The target is the single-stranded DNA-binding protein of Adonisia turfae.

Target sequence: MMNQPNKRTHLIATNNTVILIGNLGDDPKTYVKNGNIFVRLSLATTDSYKDAETGAWMKRKPIWHTVFINSKSVQEYALRFKKGDRIKVTASMSYRRSTISAKGYAQTFTEAVITASRIEDASIPKAQNDAQDIA

Starting nanobody, numbered sequentially along the chain: EVQLVESGGGLVQAGGSLRLFCAASGFTFSNSFMAWLRQAPGKRREWVALITSGGNKYYADSVKDRFTISRDNAKNTVSLQMNSLKPEDTAIYFCARLDDGGIDLWGQGTQVTVSS

In silico complex, binder last:
């Protein structure tokens, strides 16, 4: 039996990894483009800090991320989650560009795109959630 | 059939307001960048406002703070709220869809006329 190289041991000269852990703002949304199925997530990440005077953990305003899922297997797993569920997203960053051109000028519009390669359940078990009664 | 249909145009007095609508059909609307462009008589078509698939909004300097672009992904519509209208805003307004290569679908346009 011939050993094949494991592409996970292949060194990559660059890195393009985004990791987000947070709560879904809505159930995953499925849509179809040109016969292909895509899934979109709305994910809130909420930073915390410890108040230097009181020692209490405080929350910052949530940051909302749009996450796309193109892989069929990742889509199927993601669709089992619901609004409010806590997940970990491993993704890559890219930029969708579009240009409106006219004679003598062009205007370019850019949107950051977060595309998930992996979704994991990051829920906090109820027996261990004494500090996480919210979310 | 893939199409965009504008409505809501008309005659309005300077300083007034008007809301345009664009109904989309035949494609996955929520994944599209959508834009409004306009063409005044004798002038080139110019970009007015754009909304990305993620909801980010962009405006030409001439309409900034007066116009608001919005999308409703459940109804497959894009709208343009136009406040504080000026005679210079008189034009045919077009809804357009954008992909990575630029505009790939146009509506037929709706006339907006702003009287002094």

Structures and outcomes alike are computer predictions, with no laboratory measurement behind them.

Swapping in S32→T and D99→S is predicted to leave the nanobody a weaker binder. Neither the starting design nor this mutant settles into a reliable pose, so contacts cannot explain the difference. The starting design remains the baseline.

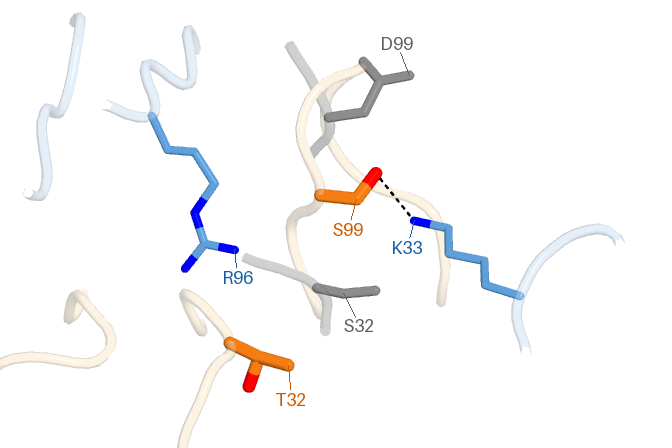
S32→T and D99→S near target K33 and R96, with old side chains gray, new ones orange and target residues blue. These views use one predicted model apiece and draw its polar contacts as dashes; the text goes by what most predictions agree on, which may be fewer bonds.

The mutant with S30→Y and S32→D, both in CDR1, is expected to associate far more readily than the baseline. A defined pose emerges: Y30 packs against target Y31, F38 and F68, while D32 forms a salt bridge with target K33. An aromatic ring among aromatics and an acid beside a base plausibly anchor the loop, though their shares cannot be separated. This becomes the baseline.

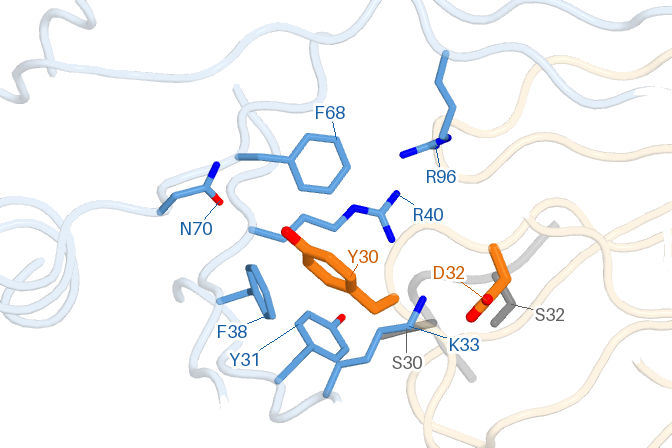
S30→Y and S32→D with target Y31, K33, F38 and F68.

Given Y30→V and G102→V, the mutant is expected to fall far short of the baseline. No dependable pose remains. Valine may be too short to span the target's aromatic patch, and the added bulk at CDR3 position 102, where glycine grazed target S98 and T99, could also contribute.

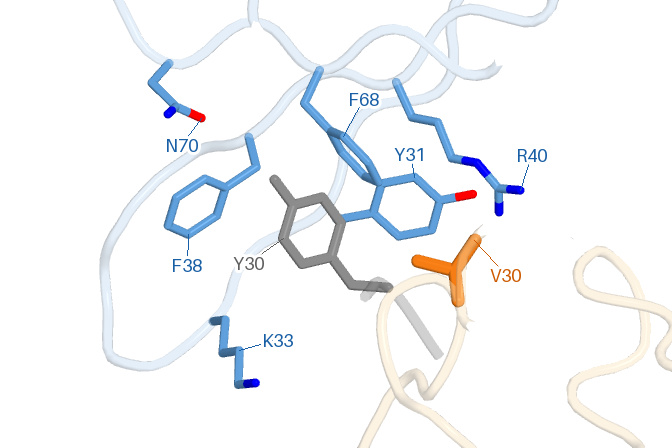
Y30→V overlaid on the earlier pose, with target Y31, F38 and F68.

Y30→F with L50→Y is a predicted loss for binding. F30 keeps the tyrosine's three aromatic partners and makes a backbone hydrogen bond to target R40. In CDR2, Y50 reaches target I100 as well as F109, but binder F33 loses its own contact with F109. The larger residue may displace a useful neighbor.

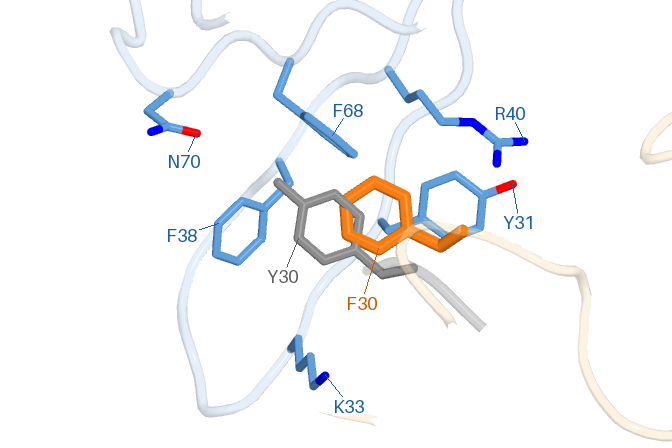
Y30→F beside target Y31, F38, R40 and F68.

With L50→I and Y58→A, modelled affinity falls steeply. Both original CDR2 residues lay against target F109, and the mutant has no trustworthy pose. Removing one ring and reshaping the leucine probably dismantles the hydrophobic cover over F109.

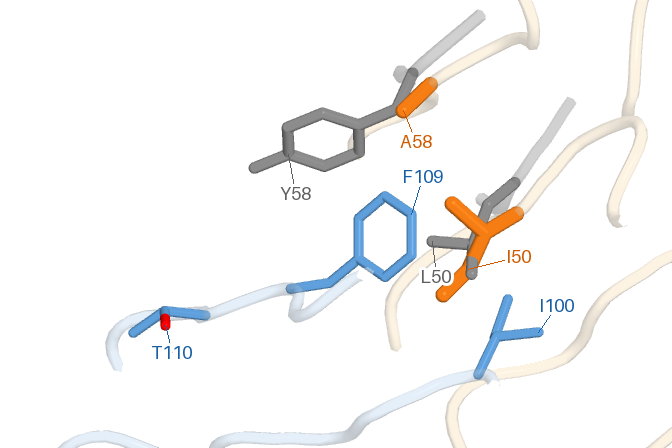
L50→I and Y58→A near target I100 and F109.

Against the baseline, Y58→W with I103→Y likely loses on binding by a wide margin. Y58 rested on target F109 and CDR3's I103 on target I100, but the model can no longer place the binder with confidence. Both replacements are larger, suggesting that at least one site has little spare room.

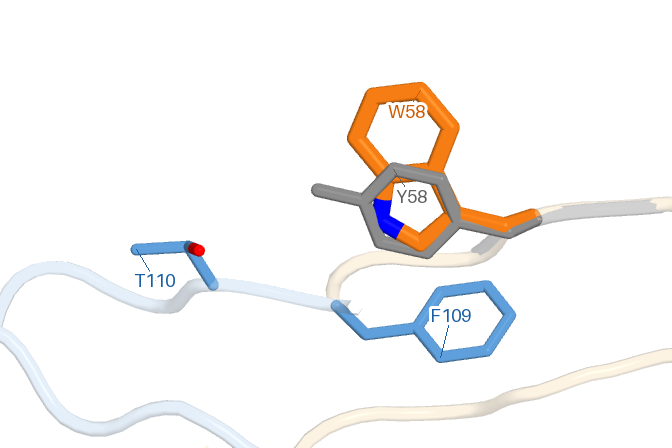
Y58→W overlaid on the earlier pose, with target F109 and T110.

Introducing Y30→S and L98→E should, by prediction, make a much weaker binder. The pose becomes uncertain. Serine gives up the ring that met the target's aromatic patch, while glutamate brings a charge to where CDR3's L98 packed against target S98 and I100. Either could be costly.

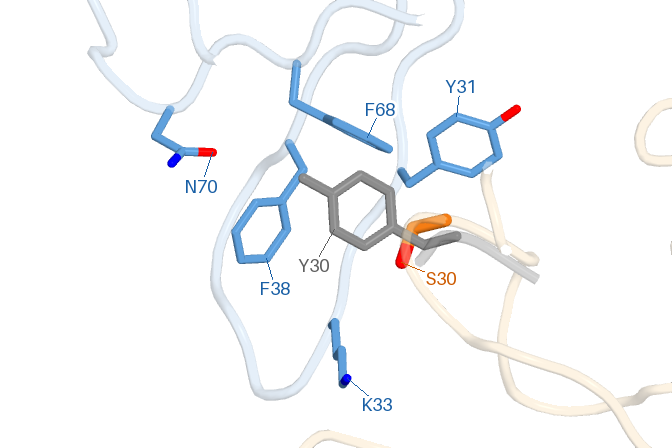
Y30→S near target Y31, F38 and F68.

The F33→D and G54→S mutant is predicted to associate far less readily, and has no settled pose. CDR1's F33 contacted target R96, S98, F109 and E111, a broad surface that aspartate is unlikely to cover. CDR2's G54 hydrogen-bonded to target E111 through its backbone, an arrangement a side chain might disturb.

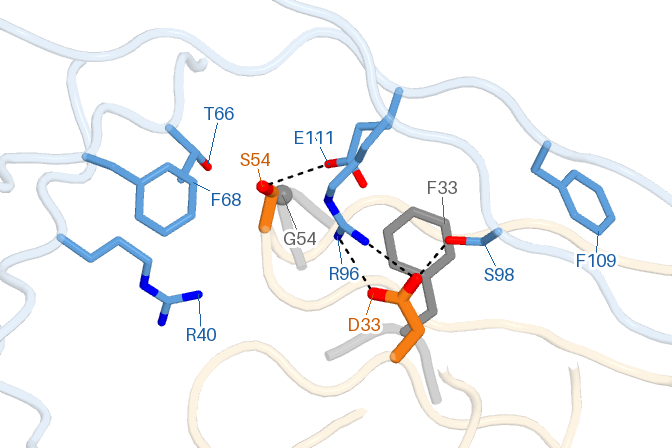
F33→D and G54→S with target R96, S98, F109 and E111.

With G54→N and G102→L, the mutant is expected to trail the baseline badly. Its placement is unreliable, leaving the cause open. Glycine permits backbone shapes that other residues resist, which may matter for position 54's bond to target E111, but the leucine could also be responsible.

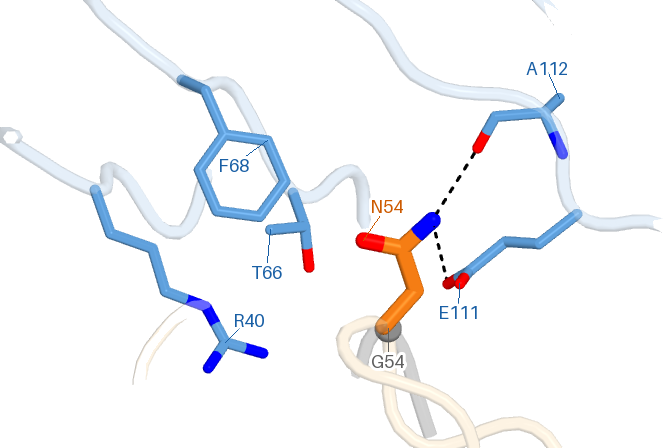
G54→N near target R40, T66 and E111.

F33→W with T52→R is a large computed loss for binding. CDR2's T52 both packed against and hydrogen-bonded to target E111, which F33 also touched. Arginine might seem a natural partner for that glutamate, yet no convincing pose survives. Two enlarged side chains may overfill the space.

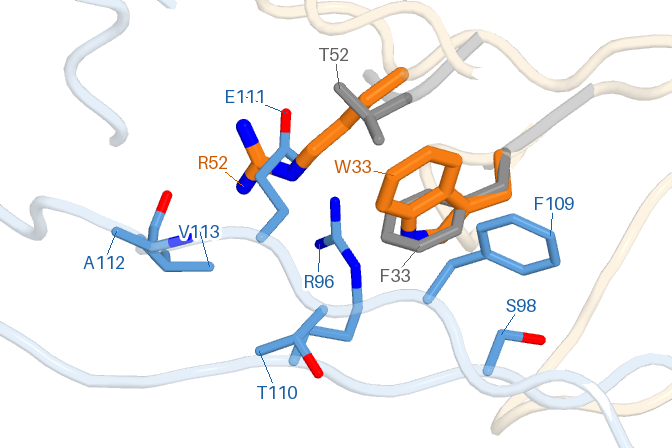
F33→W and T52→R overlaid on the earlier pose, with target R96, F109 and E111.

When the binder takes F33→E and I103→R, its predicted affinity drops sharply. The pose is again unresolved. Charges replace the hydrophobic side chains that met target F109 and I100, and the cost of stripping water from them probably goes unrepaid.

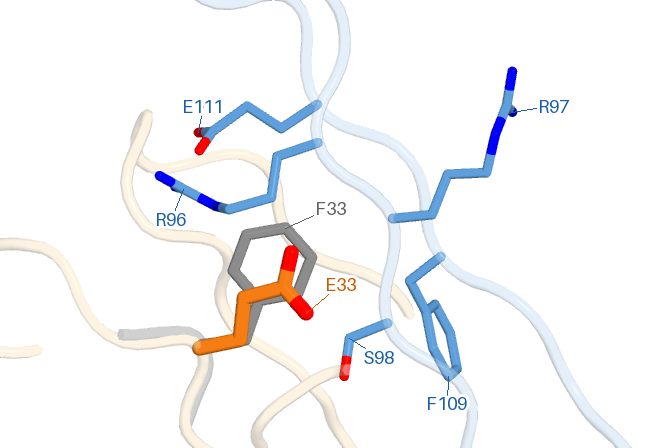
F33→E overlaid on the earlier pose, with target R96, F109 and E111.

Compared with the baseline, T28→A with S53→F likely wins on binding by a wide margin. CDR2's F53 keeps the serine's backbone hydrogen bond to target R40 and trades its bond to E111 for packing on target T66, F68, R96, E111 and V113. Binder N56 now hydrogen-bonds to E111. In CDR1, A28 only brushes target Y31, where threonine packed, so the new ring is the likelier source of the gain. Both substitutions enter the baseline.

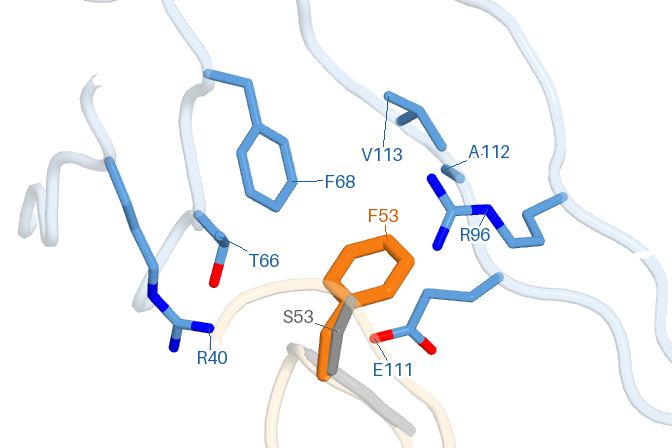
S53→F among target R40, T66, F68, R96, E111 and V113.

Swapping in F53→L and D99→N is predicted to leave a far weaker binder. L53 retains the backbone bond to target R40 but packs only on F68. CDR3's N99 keeps its backbone bond to target S98, though it lacks aspartate's charge. Despite new contacts elsewhere, the salt bridge from binder D32 to target K33 disappears. Leucine seems unable to fill the ring's place, although the lost charge may matter too.

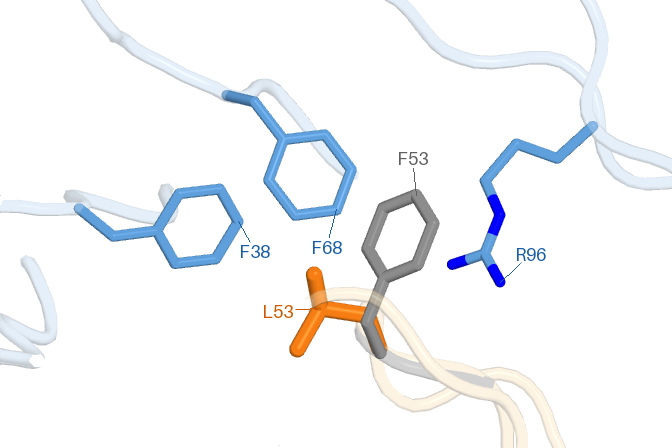
F53→L with the old binder overlaid on the new pose, near target F38, F68 and R96.

The mutant carrying F29→V and G102→N is expected to associate more readily than the baseline. CDR1 position 29 has no persistent target contact before or after, and N102 merely grazes target T99. Binder A28 now packs on target Y31, while binder N31 exchanges contacts with target F68 and R96 for packing on F38 and a hydrogen bond to R40. The benefit may be indirect, through a resettling of CDR1. This is the new baseline.

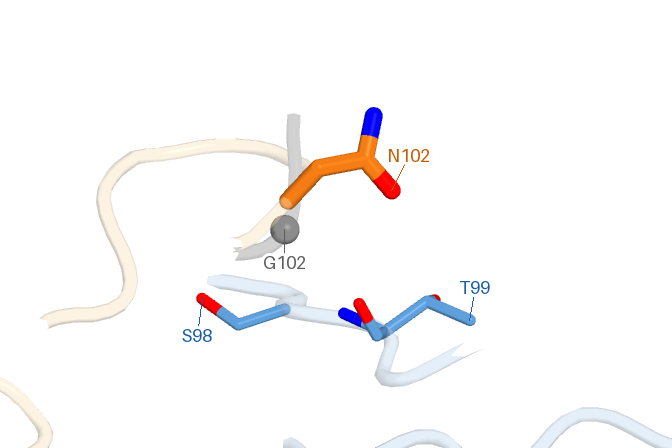
G102→N beside target S98 and T99.

Given F33→D and T52→A, predicted binding falls well short of the baseline. D33 forms a salt bridge with target R96 but gives up the ring's broad packing, and A52 loses threonine's hydrogen bond to target E111. The newly gained contacts of binder A28 and N31 also vanish. One salt bridge and a few peripheral gains apparently cannot compensate.

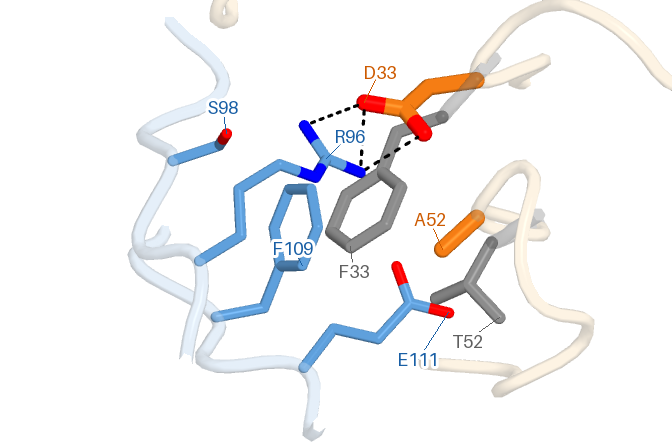
F33→D and T52→A with target R96, S98, F109 and E111.

F33→N with D100→S is a heavy predicted loss for binding, and leaves no credible pose. Asparagine lacks the ring's flat packing surface, while serine removes a CDR3 acid that lay against target R96. Either change may be to blame.

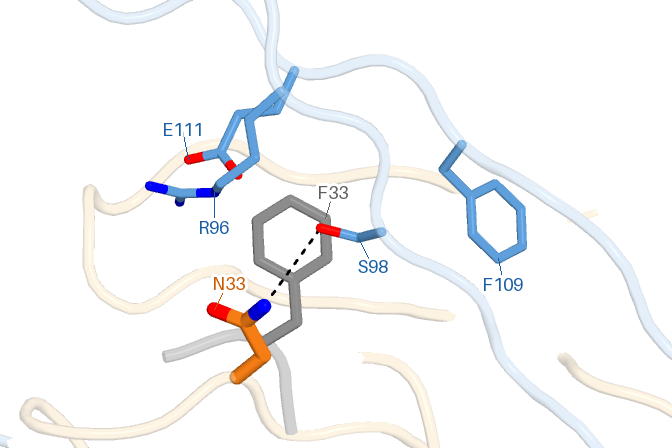
F33→N near target R96, S98, F109 and E111.

The best design is therefore the last baseline, carrying T28→A, F29→V, S30→Y, S32→D, S53→F and G102→N. It has a confident modelled interface and is predicted to bind far better than the start.

Final sequence: EVQLVESGGGLVQAGGSLRLFCAASGFAVYNDFMAWLRQAPGKRREWVALITFGGNKYYADSVKDRFTISRDNAKNTVSLQMNSLKPEDTAIYFCARLDDGNIDLWGQGTQVTVSS

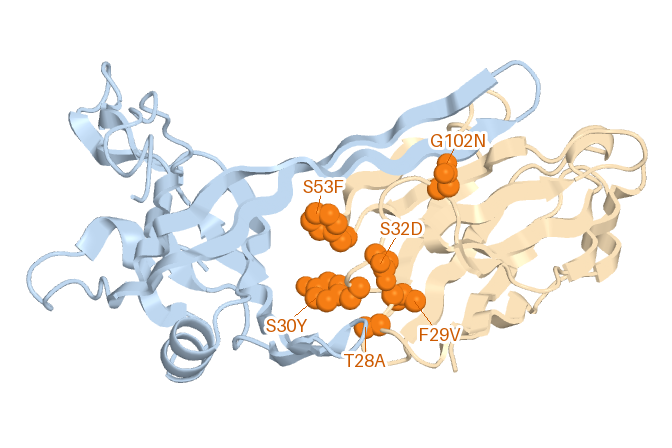
The final complex, with the target pale blue, the binder pale orange and the changed side chains as orange spheres.

Against this target, the predictions favor aromatic rings laid across its strands. Binder Y30 ends up against target Y31 and R40, binder F53 covers the surface around T66, F68 and V113, and binder F33 spans R96, S98, F109 and E111. Binder W47, L50, Y58, L98 and I103 supply hydrophobic packing around target I100 and F109.

The favored polar contacts are acids facing the target's bases and neutral hydrogen bonders facing its glutamate. Binder D32 pairs with target K33 and R96, and binder D99 with K33. Binder T52, N56 and the G54 backbone engage target E111, while the CDR3 backbone bonds along target R96 to T99.

The predictions argue against shrinking the rings at binder positions 30, 33 and 53, replacing G54, or adding charge or bulk to the packing around target I100 and F109. Every replacement of binder F33 fares much worse, even tryptophan. Because all substitutions come in pairs, these preferences are inferences, strongest where several mutants agree.